Mutating a minibinder against Arthrobacter acylphosphatase

A tyrosine flanked by arginines stands out at this site on the target, an acylphosphatase from Arthrobacter. It sits near the start of a helix, with a glycine-rich loop leading in and a proline-rich loop nearby. The binder is a helical protein of 78 residues. All structures and changes in binding described here are computed estimates, not measurements.

Target sequence: MNSPQSPSGSARDQIRVTARVSGLVQGVGFRYRVMRQALKLGLTGTVINQADGSVAITAEGLPSALDGLMEWVRSPSAPGAVENVEERHSPATGEFNGFDAG

Starting binder: MKENFSKAERAFRRELLRFLRRLAREAGEEAELFDEEDADKNLFLSESIAKRLGNERALRELERILEEYERDLEEEKQ

This is the structural model for those sequences.
């Protein structure tokens, strides 16, 4: 079986990152900037405020793009004051068509 | 919970709110902003209005506001 003509990240190379971001992260522009970064990196998923004040990120795509997103989330460029990031990886499900905030 | 808004964050919030009010007037909408402390809502609303108007200059201005905020934050957090 010949490889496809494009190495542009087939579905089998994709993973899911599930992260919970705590700190001063709601109402500070964090969700908006995560969405913008994710779209720029070609990721799909969601970024959603949680009742406890944290923000939940579910993002799917290429491992390198997810690394870029999570590096930015932990950087001084991220809005607000990120205190902690819990991060888990799993296989991508392919269930998302874009990147939404909620 | 009371957070301490930095000088950079206060300037950003003020500039974003001023920008959003101008956009709402351009769109013929009431500039009724219920939560001046929720920058995410204001950013999402600003982008939504600018896109609805087809106003590419406004979208570029929003990007510049965000870039300036990012630079100010980096200076404060160093």
């Amino acid at each position: 079986m010949n490889s496809p003509q494009s190495p542009s990240g087939s579905a089998r190379d994709q993973i899911r990152v599930t992260a919970r971001v705590s700190g001063l992260v709601q109402g500070v522009g964090f969700r908006y900037r995560v969405m913008r970064q994710a779209l720029k990196l070609g990721l799909t998923g969601t970024v959603i405020n949680q009742a406890d004040g944290s923000v939940a990120i579910t993002a799917e795509g290429l491992p390198s793009a997810l690394d870029g997103l999570m590096e930015w989330v932990r950087s001084p460029s991220a809005p607000g004051a990120v205190e902690n990031v819990e991060e888990r990886h799993s296989p991508a499900t392919g269930e998302f068509n874009g990147f939404d905030a909620g | 919970m009371k957070e301490n808004f930095s000088k950079a964050e206060r300037a950003f919030r003020r500039e974003l709110l001023r920008f959003l009010r101008r956009l709402a007037r351009e769109a013929g909408e009431e500039a009724e902003l219920f939560d001046e402390e929720d920058a995410d809502k204001n950013l999402f609303l600003s982008e939504s209005i600018a896109k609805r108007l087809g106003n590419e200059r406004a979208l570029r201005e929003l990007e510049r506001i965000l870039e300036e905020y990012e630079r100010d934050l980096e200076e404060e957090k160093q």

In the starting model, the binder's second helix lays Leu43 and Phe44 against that tyrosine, target Tyr32. Its first helix reaches target Gly27, while its third runs past target Arg33 and Arg36 to the loop spanning Pro76 to Gly80. Every mutation is made in the working design, meaning the best binder so far.

1. The mutation p.Glu63Leu replaces a third-helix glutamate that forms a salt bridge with target Arg36. Versus the working design, the variant is predicted to bind worse, and it is dropped. Leucine only grazes Arg36, so the lost charge pairing is the likely cost.

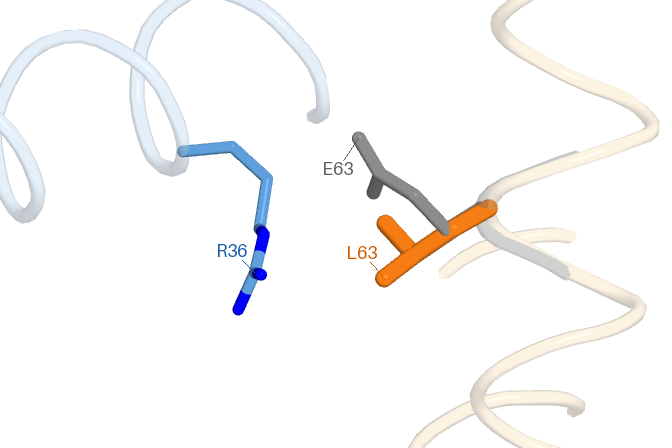
The p.Glu63Leu site, with the old side chain in gray, the new one in orange and target Arg36 in blue. Dashes in these pictures mark polar contacts in a single prediction; the discussion ignores those that don't recur across predictions.

2. Further along that helix, p.Glu74Ile replaces a glutamate that hydrogen-bonds to target Ser77. With it in place, the target is predicted to be engaged better than by the working design, and the mutation is kept. Isoleucine rests against target Pro76, whose nonpolar ring plausibly suits a branched hydrocarbon. Elsewhere, binder Tyr69 gains a hydrogen bond to the backbone of target Val28, while binder Leu66 loses its packing against target Arg33.

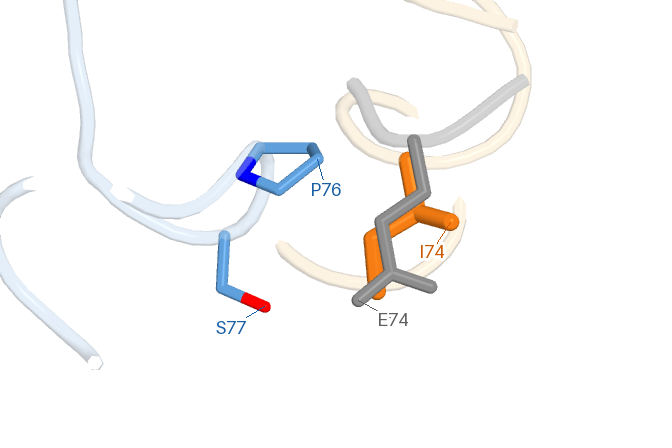
The p.Glu74Ile site with target Pro76 and Ser77.

3. Near the binder's amino terminus, p.Asn4Glu changes a loop residue with no lasting target contact. If you make this mutation, predicted binding goes down sharply, so Asn4 stays. The variant cannot be placed reliably on the target, and no lost contact explains why.

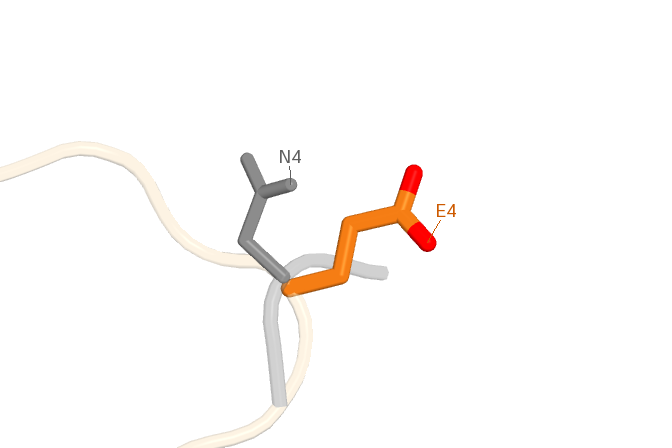
The p.Asn4Glu variant laid onto the earlier design's pose.

4. The mutation p.Ala31Pro falls in a binder loop, at an alanine with no regular partner on the target. Relative to the working design, the variant is expected to bind far worse and is discarded. It has no well-defined binding mode. Proline may restrict the backbone in a way this loop cannot accommodate.

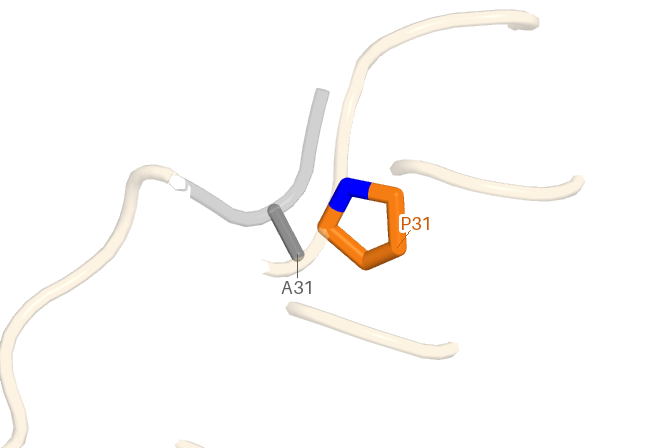
The p.Ala31Pro variant superposed on the earlier design's pose.

5. In the third helix, p.Lys77Leu replaces a lysine that lies against target Pro76 and hydrogen-bonds to the backbone of target Pro76, Ala78 and Gly80. Versus the working design, modelled binding is much worse, and lysine is retained. Leucine keeps the packing but none of the hydrogen bonds, perhaps leaving a purely nonpolar group beside backbone oxygens that prefer water or a polar neighbour.

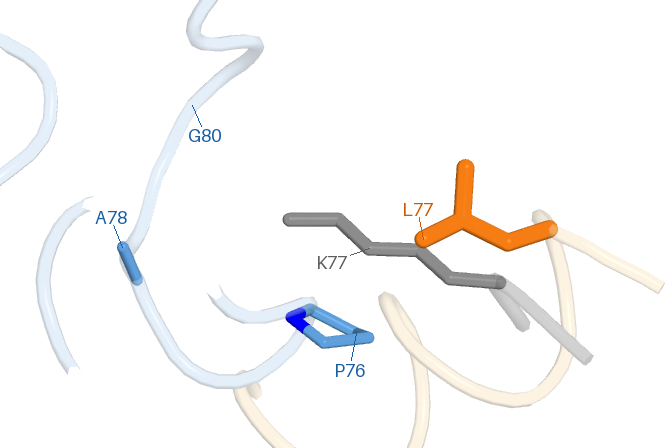
The p.Lys77Leu site with target Pro76, Ala78 and Gly80.

6. The mutation p.Glu75Arg reverses the charge of a third-helix residue that makes no consistent target contact. With it in place, predicted engagement is far poorer than for the working design, which stands. The model finds no convincing arrangement of the complex. An upset charge balance along the helix is possible, but the contacts offer no explanation.

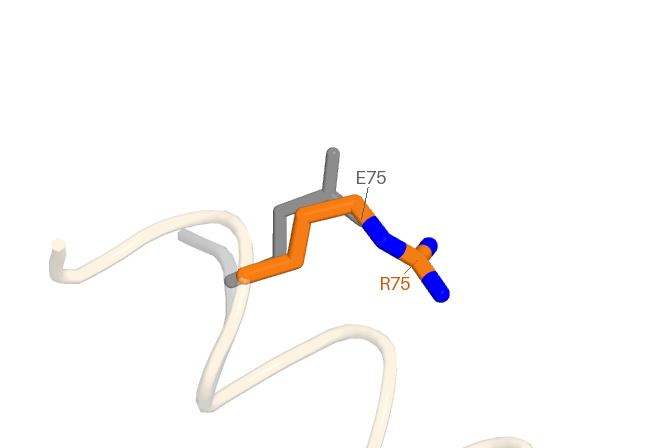
The p.Glu75Arg variant overlaid on the earlier design's pose.

7. In the second helix, p.Lys41Ala shortens a lysine with no persistent target contact. Make this mutation and computed binding goes up, so it joins the working design. Alanine makes no stable contact either, and binder Glu70 loses its salt bridge to target Arg33, so the contacts do not explain the gain. Alanine may steady the helix that carries binder Asp40 and Phe44.

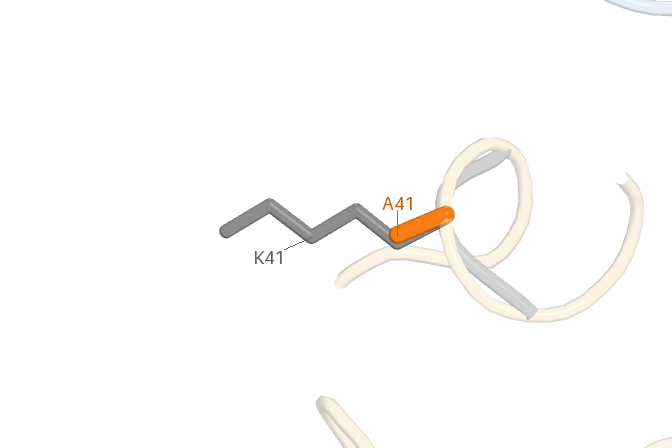
The p.Lys41Ala site, with no target residue near enough to draw.

8. The mutation p.Asn4Glu now returns in the binder carrying Ala41, where the asparagine still has no settled target contact. Relative to the working design, it is predicted to bind far worse and is again rejected. Once more no reliable pose emerges. The repeat suggests that glutamate is poorly tolerated here, though the cause remains unclear.

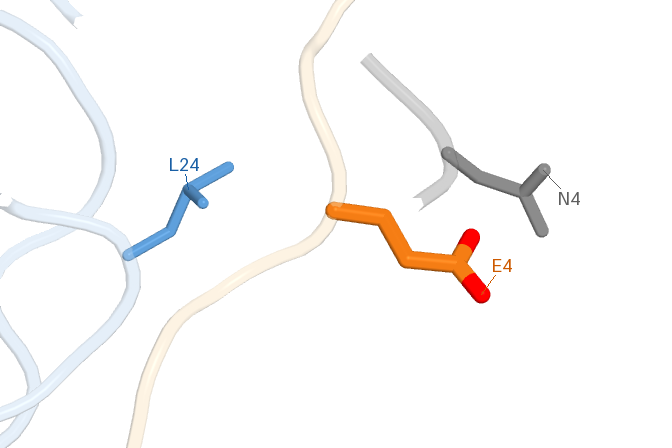
The p.Asn4Glu variant laid onto the earlier design's pose, with target Leu24.

9. In the first helix, p.Glu9Thr replaces a glutamate lying against target Val28. Versus the working design, the variant is predicted to bind better and takes its place. Threonine keeps that contact, binder Phe5 now also meets Val28, and binder Asp38 gains a salt bridge to target Arg31. A small, uncharged side chain probably suits the valine better and may let its neighbours settle in.

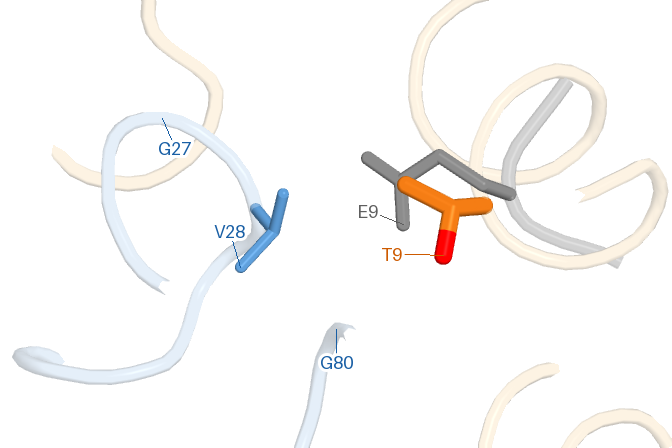
The p.Glu9Thr site with target Gly27, Val28 and Gly80.

10. The mutation p.Glu37Asp shortens an acidic binder loop residue that just brushes target Gly27. With it in place, the target is predicted to be engaged about as well as by the working design, which is unchanged. Aspartate brushes Gly27 too, and with the charge preserved, length seems to matter little.

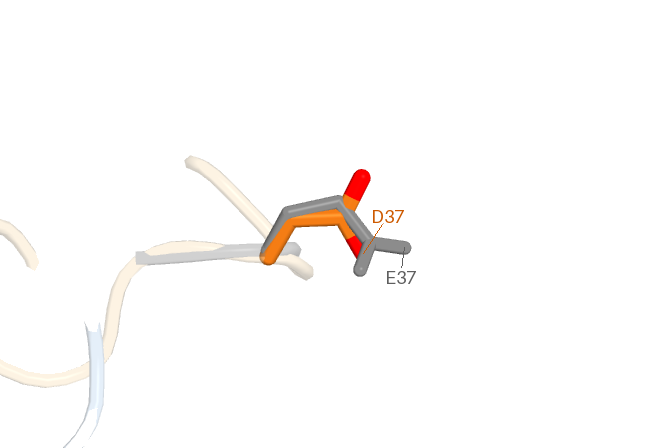
The p.Glu37Asp site, with no target residue near enough to draw.

11. In the third helix, p.Leu62Ile alters a leucine in marginal contact with target Tyr32. If you make this mutation, modelled binding stays roughly put, and it is not adopted. Isoleucine is equally peripheral, which probably explains the tolerance. Binder Leu66 regains its packing against target Arg33 without evident benefit.

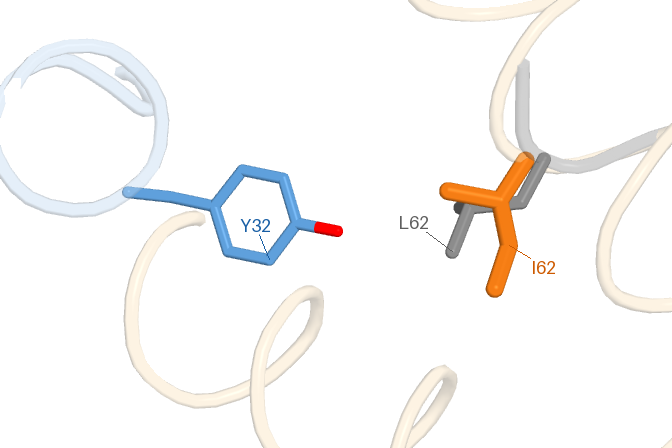
The p.Leu62Ile site with target Tyr32.

12. The mutation p.Asp35Ser removes a charge from a binder loop position with no sustained target contact. Relative to the working design, it is expected to bind about the same, so Asp35 remains. Serine finds no partner on the target either, and one small polar residue apparently serves as well as the other.

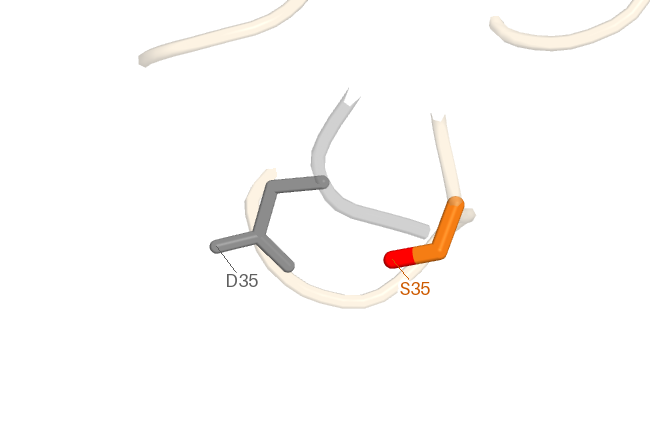
The p.Asp35Ser site, with the old binder laid onto the new pose.

13. In the first helix, p.Arg13Lys replaces an arginine that hydrogen-bonds to the backbone of target Gly27. Versus the working design, the variant is predicted to bind about equally well and is not carried forward. Lysine only skims target Gly27 and Val28. Either the hydrogen bond contributes little or the retained positive charge is enough.

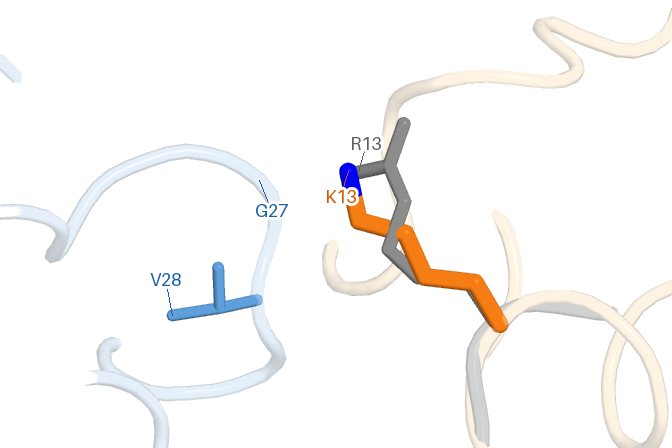
The p.Arg13Lys site with target Gly27 and Val28.

14. The mutation p.Lys77Gln revisits the binder lysine that bonds to the backbone of target Pro76, Ala78 and Gly80. With glutamine in place, computed engagement roughly matches that of the working design, which keeps lysine. Like leucine, glutamine retains only the packing against Pro76. Lost hydrogen bonds alone therefore seem insufficient to explain the leucine result. Polarity may be what counts, although leucine was tested in an earlier working design.

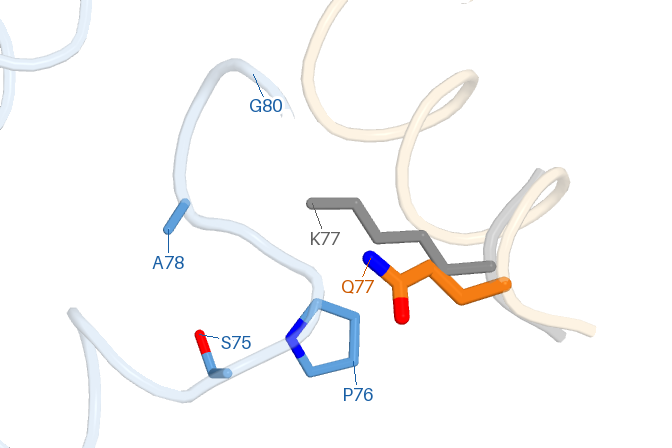
The p.Lys77Gln site with target Ser75, Pro76, Ala78 and Gly80.

15. In the second helix, p.Asp40Trp replaces an aspartate that hydrogen-bonds to the target backbone from Val28 through Tyr32 and nestles against Gly29 and Arg31. Make this mutation and predicted binding falls steeply, so the aspartate stays. The variant has no dependable docked position. Backbone amides at the start of a helix make a natural cradle for an anion, and a bulky, neutral indole probably neither fits nor satisfies them.

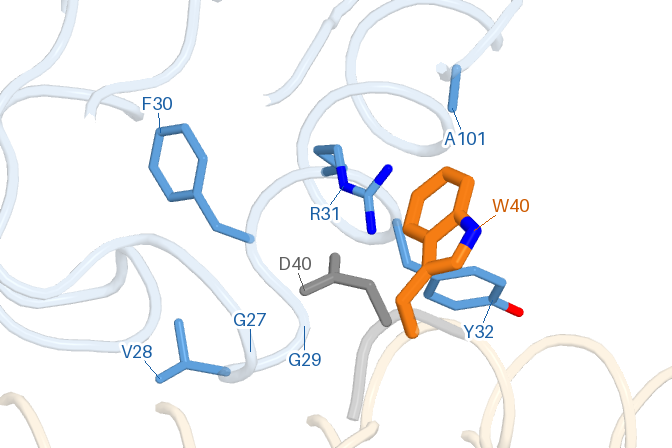
The p.Asp40Trp site with target Gly27 through Tyr32 and Ala101.

16. The mutation p.Lys77His puts an imidazole where the binder's lysine bonds to the backbone of the target's proline-rich loop. Relative to the working design, it is predicted to bind about the same and is not taken up. Histidine lies against target Pro76 without those hydrogen bonds, and binder Leu73 loses its packing against target Pro79. As with glutamine, a polar side chain seems sufficient.

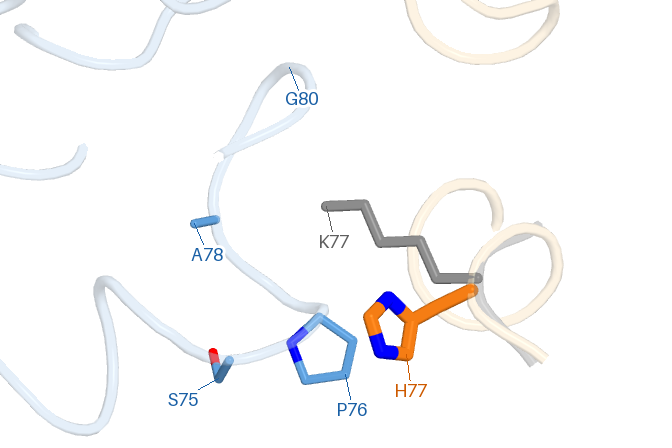
The p.Lys77His site with target Ser75, Pro76, Ala78 and Gly80.

17. The mutation p.Glu30Asp trims a binder loop glutamate that has no stable contact with the target. Versus the working design, modelled binding is about equal, and glutamate is retained. Aspartate also lacks a target partner, so this conservative swap probably leaves the interface undisturbed.

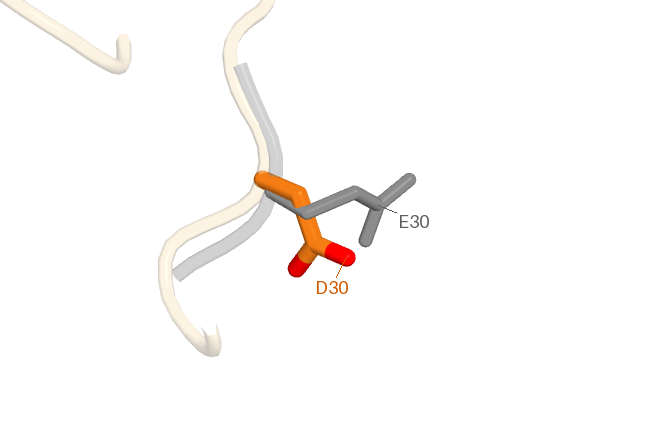
The p.Glu30Asp site, with no target residue near enough to draw.

The best design overall carries p.Glu74Ile, p.Lys41Ala and p.Glu9Thr. It is predicted to bind far better than the starting binder, and its interface is modelled with confidence.

Final binder: MKENFSKATRAFRRELLRFLRRLAREAGEEAELFDEEDADANLFLSESIAKRLGNERALRELERILEEYERDLIEEKQ

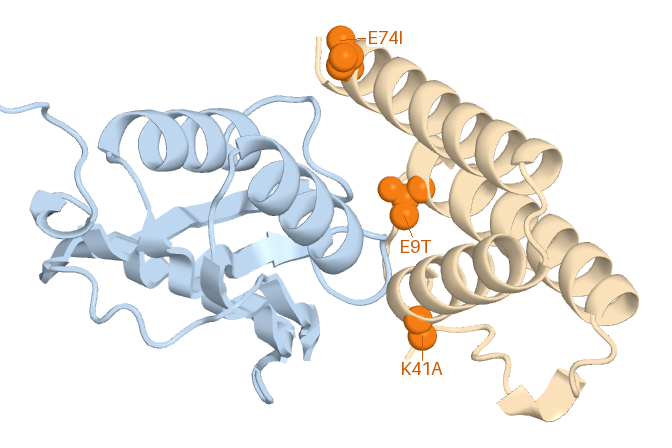
The final complex, with the target in pale blue, the binder in pale orange and the side chains that differ from the start as orange spheres.

For this target, the predictions favor a small acidic anchor, binder Asp40, against the backbone from target Val28 to Tyr32. Around it they favor nonpolar packing: binder Leu43 and Phe44 on target Tyr32, with Phe44 also reaching Met35 and Ala101, and binder Phe5, Thr9 and Ala39 on target Val28. Binder Tyr69 and Leu73 cover target Pro79, with Tyr69 also bonding to the backbone of both target loops, and binder Ile74 covers target Pro76. Of these packing positions only 9 and 74 were varied, and each does better in the models with an uncharged, branched residue than with glutamate.

The models also pair binder Glu63 and Asp38 with target Arg36 and Arg31, respectively, and favor a polar residue at binder position 77, whether lysine, glutamine or histidine. They argue against tryptophan at binder position 40 and leucine at 63 or 77. They also disfavor glutamate at 4, proline at 31 and arginine at 75, so a binder position without a target contact is not necessarily free to change.